The binder covers a patch of a bacterial nitroreductase domain-containing protein where helices, loops and a bit of strand meet. The surface mixes charged side chains, most of them acidic, with nonpolar ones and exposed backbone.

Target sequence: MSIDFSLRDPLPGVVEQLSHRWSPRAFTETSLAPEVLARIIDAARFAPSCFNAQPWRFYTSNDSNFADYLALLVDANQLWAKEAAVIGFLVAKKNFEHNGKPNAHSGFDSGAAWMSMVLQAQHEGLHCHGMAGIHKDAANAFFALDNNSDELIMAFALGKLGNTADLPEALRSKEVPSPRKPLQEIWVQK

Starting minibinder, 63 residues: ELTPPQEKVRFKMRKVPEAQREQVLQEFLASSKNIGGNPDEVLDEYARFIKRKVDAADAAKEQ

Here is the predicted structure of the unmutated complex.
Amino acid sequence: MSIDFSLRDPLPGVVEQLSHRWSPRAFTETSLAPEVLARIIDAARFAPSCFNAQPWRFYTSNDSNFADYLALLVDANQLWAKEAAVIGFLVAKKNFEHNGKPNAHSGFDSGAAWMSMVLQAQHEGLHCHGMAGIHKDAANAFFALDNNSDELIMAFALGKLGNTADLPEALRSKEVPSPRKPLQEIWVQK
Amino acid sequence: ELTPPQEKVRFKMRKVPEAQREQVLQEFLASSKNIGGNPDEVLDEYARFIKRKVDAADAAKEQ
């Protein structure tokens, strides 16, 4: 089934990969080869960062711990994300390694790494969906995160697109590439 | 390299916490009438059994 991108309205010349990237929730039960997952994570390494600090850390599930990763999501997210090939988490190191001082850009730079990973997944014919609905204390404990040095940024699901009809009914109408704010709203020319 | 029935079991079982997987296997073995039968049919039955356990847990979350 082809995806309807009619709500996406890029200017001519915008790279189609960007206007056709979206965040589906419906995944089919398809395993990822280890080398595919490795390439997807490797792409994040090439995001820019303040002082090249590379503050992002990616945690990804495997067959042994998938259920443990899934349980870290709030119940509403577990119901659809359970069909993803991989559940993952993105953490940012809060401080520069070279001097121990706070890195005010760690979250921003981790977002760039996230988008780089997402674009590679799309190139591999896969999709990502980012999530804020996390049991934060459980995730901090599970990954042994230290609030002084680590910030849990987000969770994500990674997998091959599935059938919208398999989603819980309340989510089916949301399974579309979303429209974007007008260019003049996000671009302040002062 | 796994056969399709084996892969189906693998994919269903990863949704069960690792510590519980042996118990799920033993419950299946105790309840199945087909253990000595065709291996692929037994694996398909097992995959359905695992799915029912997971769906029951998910139904509790929706309440």

All structures and binding outcomes here are computed predictions, not measurements.

In the starting model, binder helix 1 lies across target E29, T30, D63, F66, A67 and E83 to A85. The beginning of helix 2 meets target D63 and S64, and the end of helix 3 reaches the target helix bearing D75, Q78, L79 and K82. Each step makes one or more swaps in the current lead, the best binder so far, which at first is the starting design.

## Step 1: R14Y, D55A

R14, on helix 1, rests against target D63, F66 and A85. It hydrogen-bonds to the backbone of target A84 and A85, while its own backbone pairs with that of target A67. D55, on helix 3, only grazes target K82.

R14Y with D55A: a worse binder by prediction. The variant has no reliable placement on the target. Tyrosine probably cannot reproduce arginine's hydrogen bonds, though the two swaps are not separated here. The starting design stays.

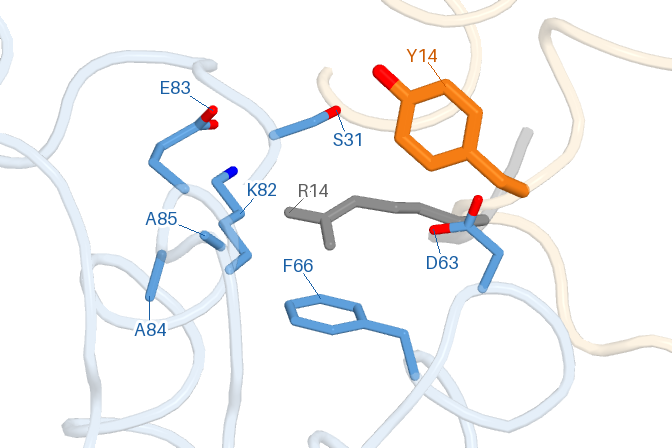
R14Y overlaid on the earlier pose, with the old side chain gray, the new one orange, and target residues including D63, F66, A84 and A85 blue. Only one of the repeated predictions is pictured each time, with dashes for its possible hydrogen bonds; the text counts only contacts that most of the models share.

## Step 2: R14N, D58E

Asparagine replaces the arginine that reaches the backbone of target A84 and A85. D58, which lies against target L79 and K82 and forms a salt bridge with the latter, grows by one carbon.

Once these swaps are made, the binder is expected to grip more loosely than the current lead. No dependable complex emerges. Asparagine can donate hydrogen bonds but may be too short to make them here, and the share of D58E is unknown. Neither swap is kept.

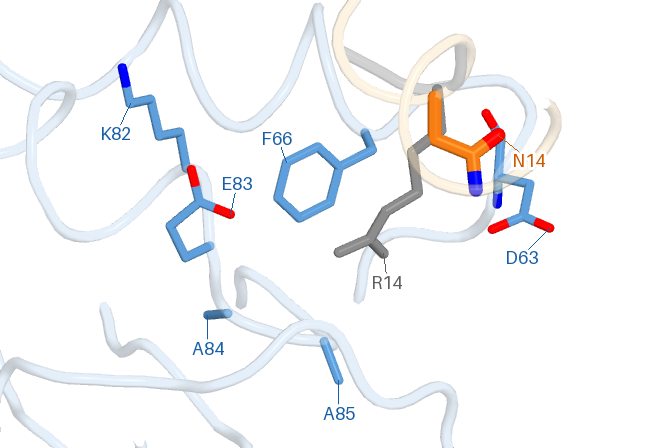
R14N overlaid on the earlier pose, near target D63, F66, A84 and A85.

## Step 3: R10V, D58K, E62R

R10, on helix 1, leans on target D63 and pairs with its charge. On helix 3, D58 bridges to target K82, and both D58 and E62 touch target L79.

This trio is worth a look, because it leaves predicted binding about where it was. V10 still touches target D63, K58 puts a like charge near target K82, and R62 only brushes target L79. Binder K61 loses its hydrogen bond to target Q78, while R14 gains a salt bridge with target D63. Either the original salt bridges contribute little or the new one offsets their loss. The current lead is unchanged.

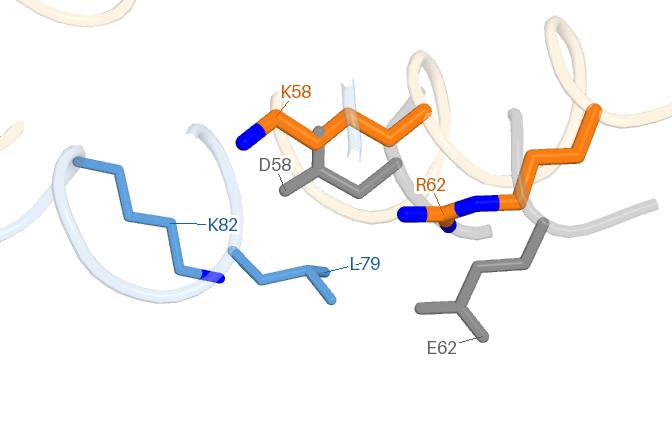
D58K and E62R beside target L79 and K82, with the old binder overlaid on the new pose.

## Step 4: R14S

R14 alone changes, at the spot where it fits against target D63, F66 and A85 and bonds to the target backbone.

All told, the R14S variant is predicted to bind more weakly. Its position on the target becomes uncertain, and this time the loss traces to position 14 alone. Serine likely lacks both the reach for those hydrogen bonds and the bulk to fill the site. R14 stays.

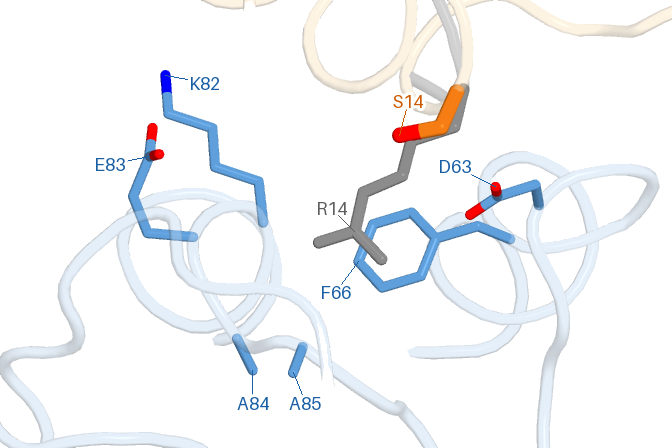
R14S overlaid on the earlier pose, among target D63, F66, A84 and A85.

## Step 5: E18P, R21P

Both positions sit early in helix 2. E18 hydrogen-bonds to target S64, and R21 to the backbone of target D63 and S64.

From what the model says, the pair likely diminishes binding. There is no trustworthy bound structure to inspect. Proline cannot make those side-chain hydrogen bonds, and with no backbone NH it may also distort the helix, especially at position 21. Both swaps are dropped.

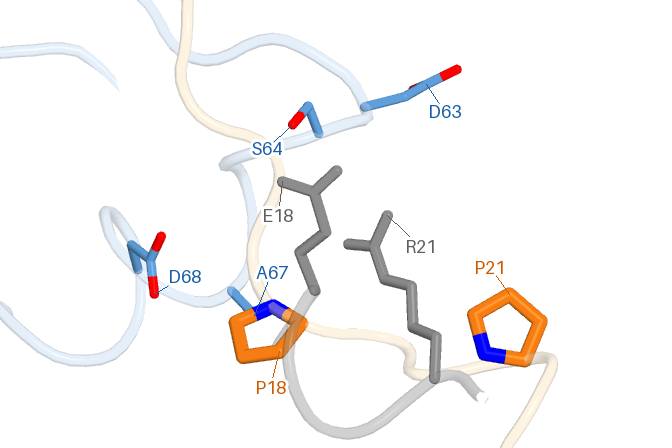
E18P and R21P overlaid on the earlier pose, with target D63, S64, A67 and D68.

## Step 6: F11E, E18L, L43M

F11, on helix 1, lays its ring against target E29 and T30. E18 bonds to target S64, and L43, on helix 3, has no lasting contact with the target.

These three swaps: a weaker binder in the model, with no settled way of docking. F11E is a plausible cause, since it trades a ring for a negative charge beside target E29, but the other two may contribute. None is carried forward.

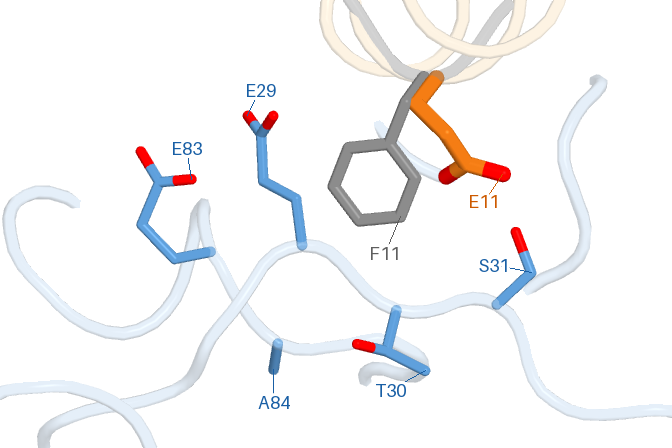
F11E overlaid on the earlier pose, near target E29, T30 and E83.

## Step 7: K15Y

K15, on helix 1, forms salt bridges with target E29 and E83.

With K15Y in place, the binder is predicted to hold the target less tightly than the current lead does. The model cannot place it with confidence. Neighboring carboxylates favor a positive partner, and a bulky, neutral tyrosine presumably leaves them uncompensated. K15 is retained.

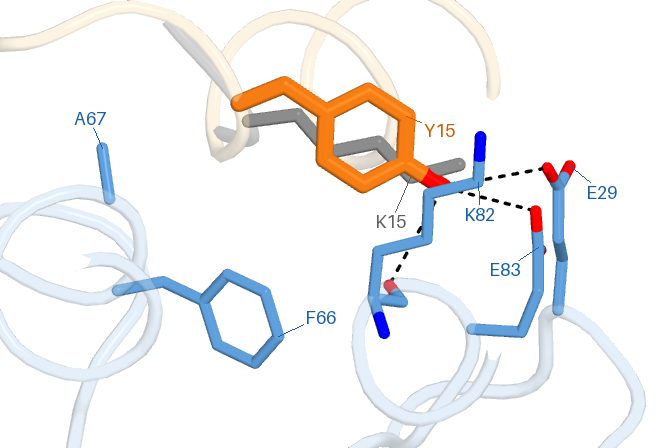
K15Y with target E29, F66 and E83.

## Step 8: F11E, R14S

Two helix 1 residues change together: F11, which covers target E29 and T30, and R14, which bonds to the backbone of target A84 and A85.

The combination is worth noting, because it impairs predicted binding. Again no clear binding mode appears. R14S already hurts alone, so this says little about F11E beyond its failure to rescue the loss. The starting design remains the current lead.

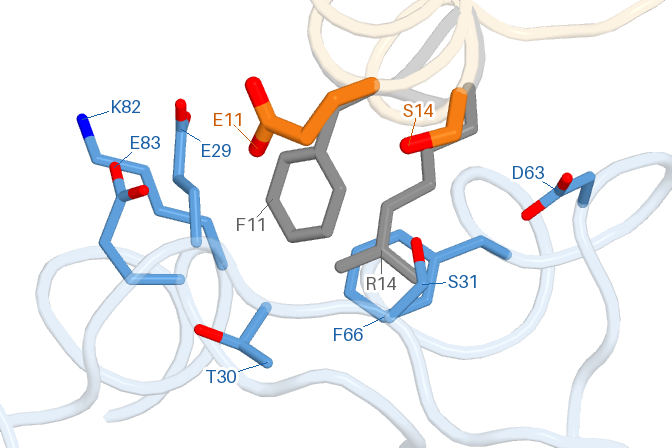
F11E and R14S overlaid on the earlier pose, with target E29, T30, D63 and F66.

## Step 9: K12Q

K12, on helix 1, forms a salt bridge with target E29, a partner it shares with binder K15.

All told, the K12Q variant is computed to bind far more strongly. Q12 hydrogen-bonds to target E29, F11 extends its contact to target E83, and K51 on helix 3 now bridges to target E29 and E83. One reading is that removing a positive charge from a crowded spot lets K51 approach, tying helix 3 to the same acidic pair as helix 1. This variant becomes the current lead.

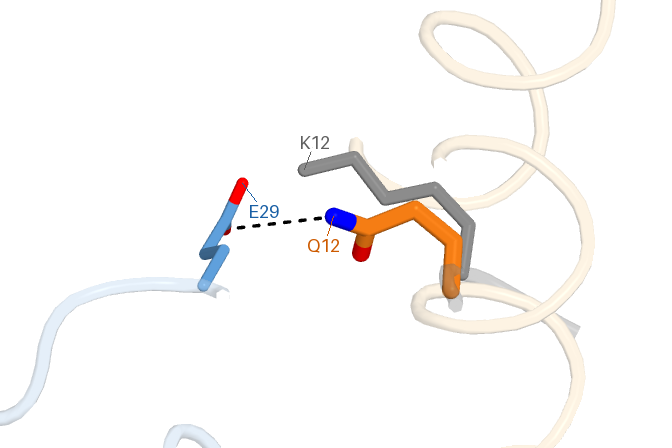
K12Q beside target E29.

## Step 10: K51H

In the current lead, K51 reaches from helix 3 to pair with the charges of target E29 and E83.

Going by the model, K51H likely weakens binding. H51 only skims the two glutamates. A like-charge approach between binder D55 and target E83 also disappears, evidently without making up the difference. Histidine is shorter and mostly uncharged, so the lost salt bridges are the probable cause. K51 stays.

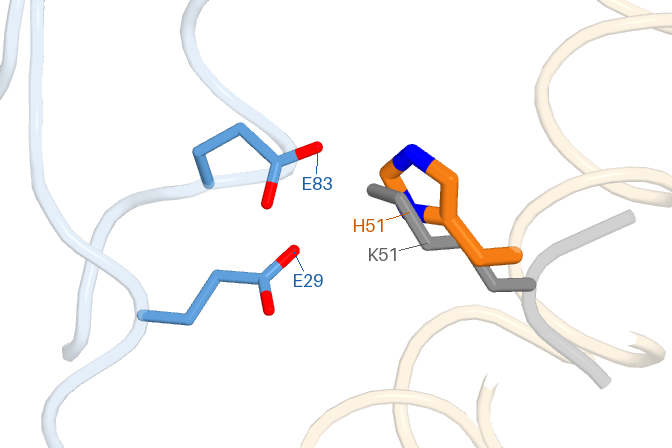
K51H with target E29 and E83.

## Step 11: D58V, K61R

D58 sits against target L79 and K82, with a salt bridge to the lysine. One turn along helix 3, K61 touches target D75 and hydrogen-bonds to target Q78.

D58V with K61R: a better binder by prediction. V58 gives up the salt bridge and nestles against target Q78, L79 and K82. R61 keeps the bond to target Q78 but leaves target D75. Elsewhere, binder K15 gains contact with target F66, and K51 comes near the like charge of target K82. The leucine and the carbon stretches of the target's glutamine and lysine may suit a nonpolar neighbor, although neither swap is tested alone. Both join the current lead.

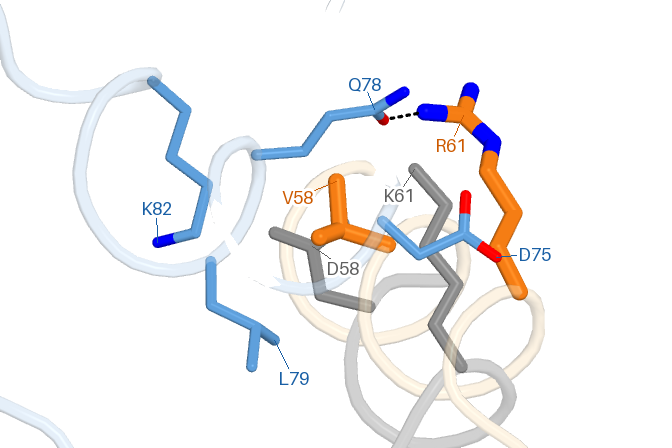
D58V and K61R along target D75, Q78, L79 and K82.

## Step 12: R10Q, V58E

R10 holds a salt bridge with target D63, and V58 lies against target Q78, L79 and K82.

Once both swaps are made, the binder is expected to grip far more loosely than the current lead. Q10 touches and hydrogen-bonds to target D63, which also gains a salt bridge from R14. E58 bridges to target K82 but loses contact with target Q78. Since R10 is replaced with little net effect in step 3, suspicion falls on putting an acid back at position 58, though the swaps are not isolated and the contacts hardly explain so large a drop. Neither is kept.

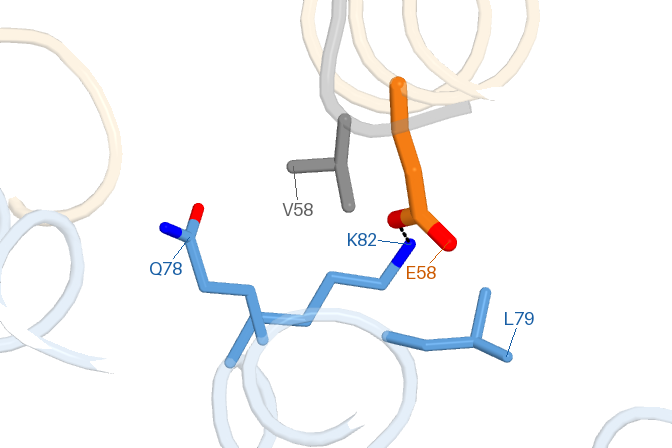
V58E beside target Q78, L79 and K82.

## Step 13: F11R, R14L, D55V

F11 rests on target E29 and T30, and R14 fills its site by target D63, F66 and A85. D55 now forms a salt bridge with target K82 while lying near the like charge of target E83.

Taken together, these swaps give a variant predicted to bind far more weakly. It finds no convincing seat on the target. Leucine cannot make the side-chain hydrogen bonds of R14, which fits the earlier swaps there, but losing the ring and the salt bridge may add to the damage. The current lead stands.

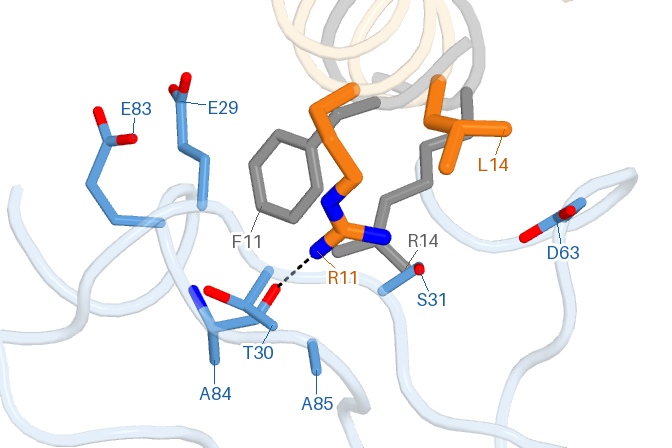
F11R and R14L with target E29, T30, D63, A84 and A85.

## Step 14: F11D

Only F11 changes, where its ring covers target E29 and T30.

From what the model says, F11D likely diminishes binding sharply. The bound arrangement is too uncertain to yield contacts. Aspartate removes a broad nonpolar surface and would bring negative charge near target E29 and E83, and both effects probably count. F11 stays.

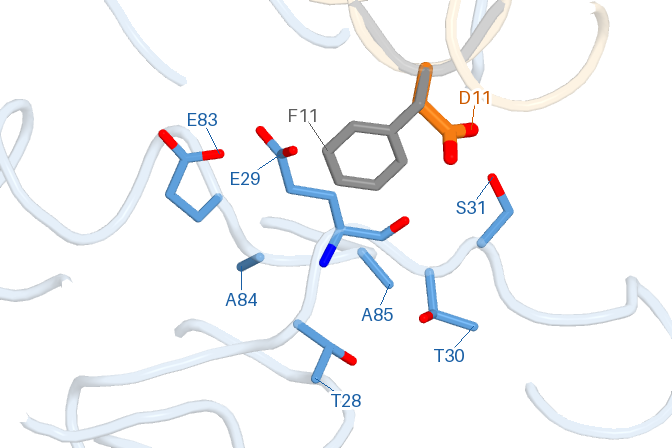
F11D overlaid on the earlier pose, near target E29, T30, S31 and E83.

## Step 15: R21K, V58L, E62A

R21 hydrogen-bonds to the backbone of target D63. V58 contacts target Q78, L79 and K82, and E62 lies against target D75 and L79.

This set is worth a look, because it improves predicted binding. K21 hardly reaches target D63, which now forms a salt bridge with R14. L58 rests on target Q78 and K82, and A62 on target L79. Removing an acid beside target D75 may help, as may a larger nonpolar residue at 58, but no single swap can be credited. The R14 salt bridge also appears in steps 3 and 12, so it is no guarantee of a gain. All three swaps enter the current lead.

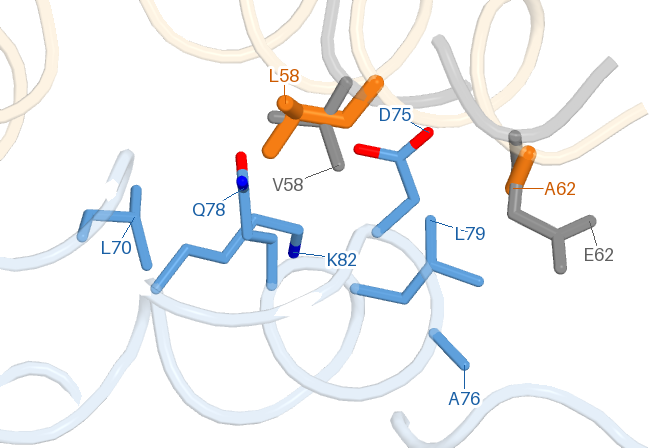
V58L and E62A with target D75, Q78, L79 and K82.

## Step 16: F11L, V16A, V54L

F11 touches target E29, T30 and E83. V16, in the loop after helix 1, grazes target A67, and V54 on helix 3 makes no consistent target contact.

These swaps together: a worse binder in the model. L11 keeps target E29 and T30 but loses E83, A16 still only grazes target A67, and L54 stays off the interface. Binder L58 gains contact with target L79, while R14 no longer presses against target A85. Leucine may fill the site less well than a flat ring, though the other swaps could shift the binder's own packing. None is kept.

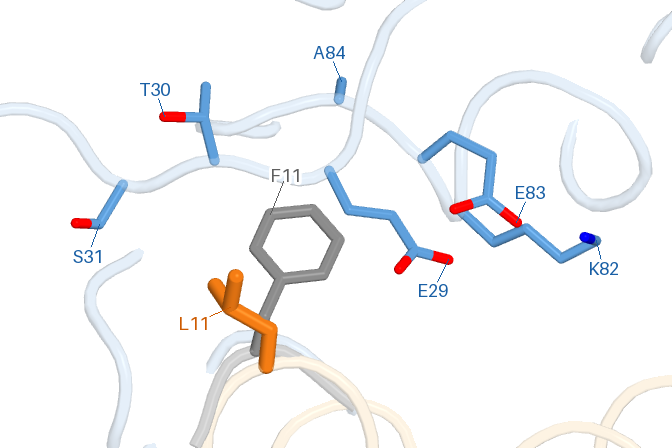
F11L near target E29, T30 and E83.

## The resulting design

The best design is the one from step 15, carrying K12Q, R21K, D58L, K61R and E62A relative to the start. It is predicted to bind far better than the starting design, and its interface is modelled with confidence.

Final sequence: ELTPPQEKVRFQMRKVPEAQKEQVLQEFLASSKNIGGNPDEVLDEYARFIKRKVDAALAARAQ

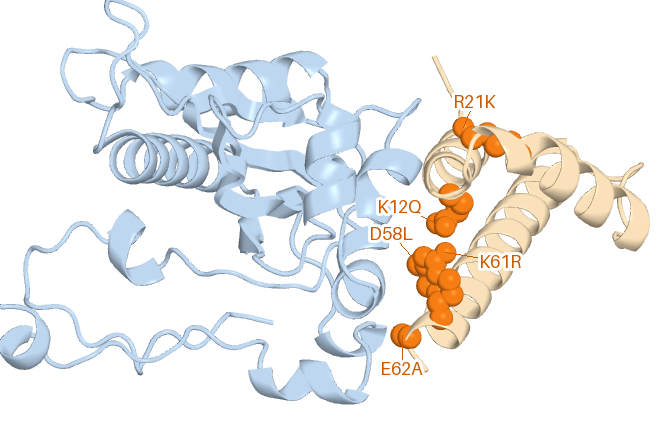
The whole final complex, with the target pale blue, the binder pale orange, and side chains that differ from the start as orange spheres.

## What the target wants

On helix 1, the predictions favor arginine at binder position 14, long enough to lie against target D63 and F66 and bond to the backbone of target A84 and A85. They also favor phenylalanine at 11, over target E29, T30 and E83. The target's acidic pair, E29 and E83, is best served by lysines at binder 15 and 51, with a neutral glutamine at 12 in place of another positive charge.

Facing target Q78, L79 and K82, the preferred designs have valine or leucine at binder 58, arginine at 61 as a hydrogen-bond donor, and alanine at 62. These preferences are less certain, because they come from combined swaps.

The predictions argue against replacing binder R14, placing an acid at 11, or removing the charge at 15 or 51, and more tentatively against prolines early in helix 2 or an acid at 58. A salt bridge alone is no reason to keep a residue: those from 15 and 51 appear to matter, while predicted binding improves in variants that give up those from 12 and 58.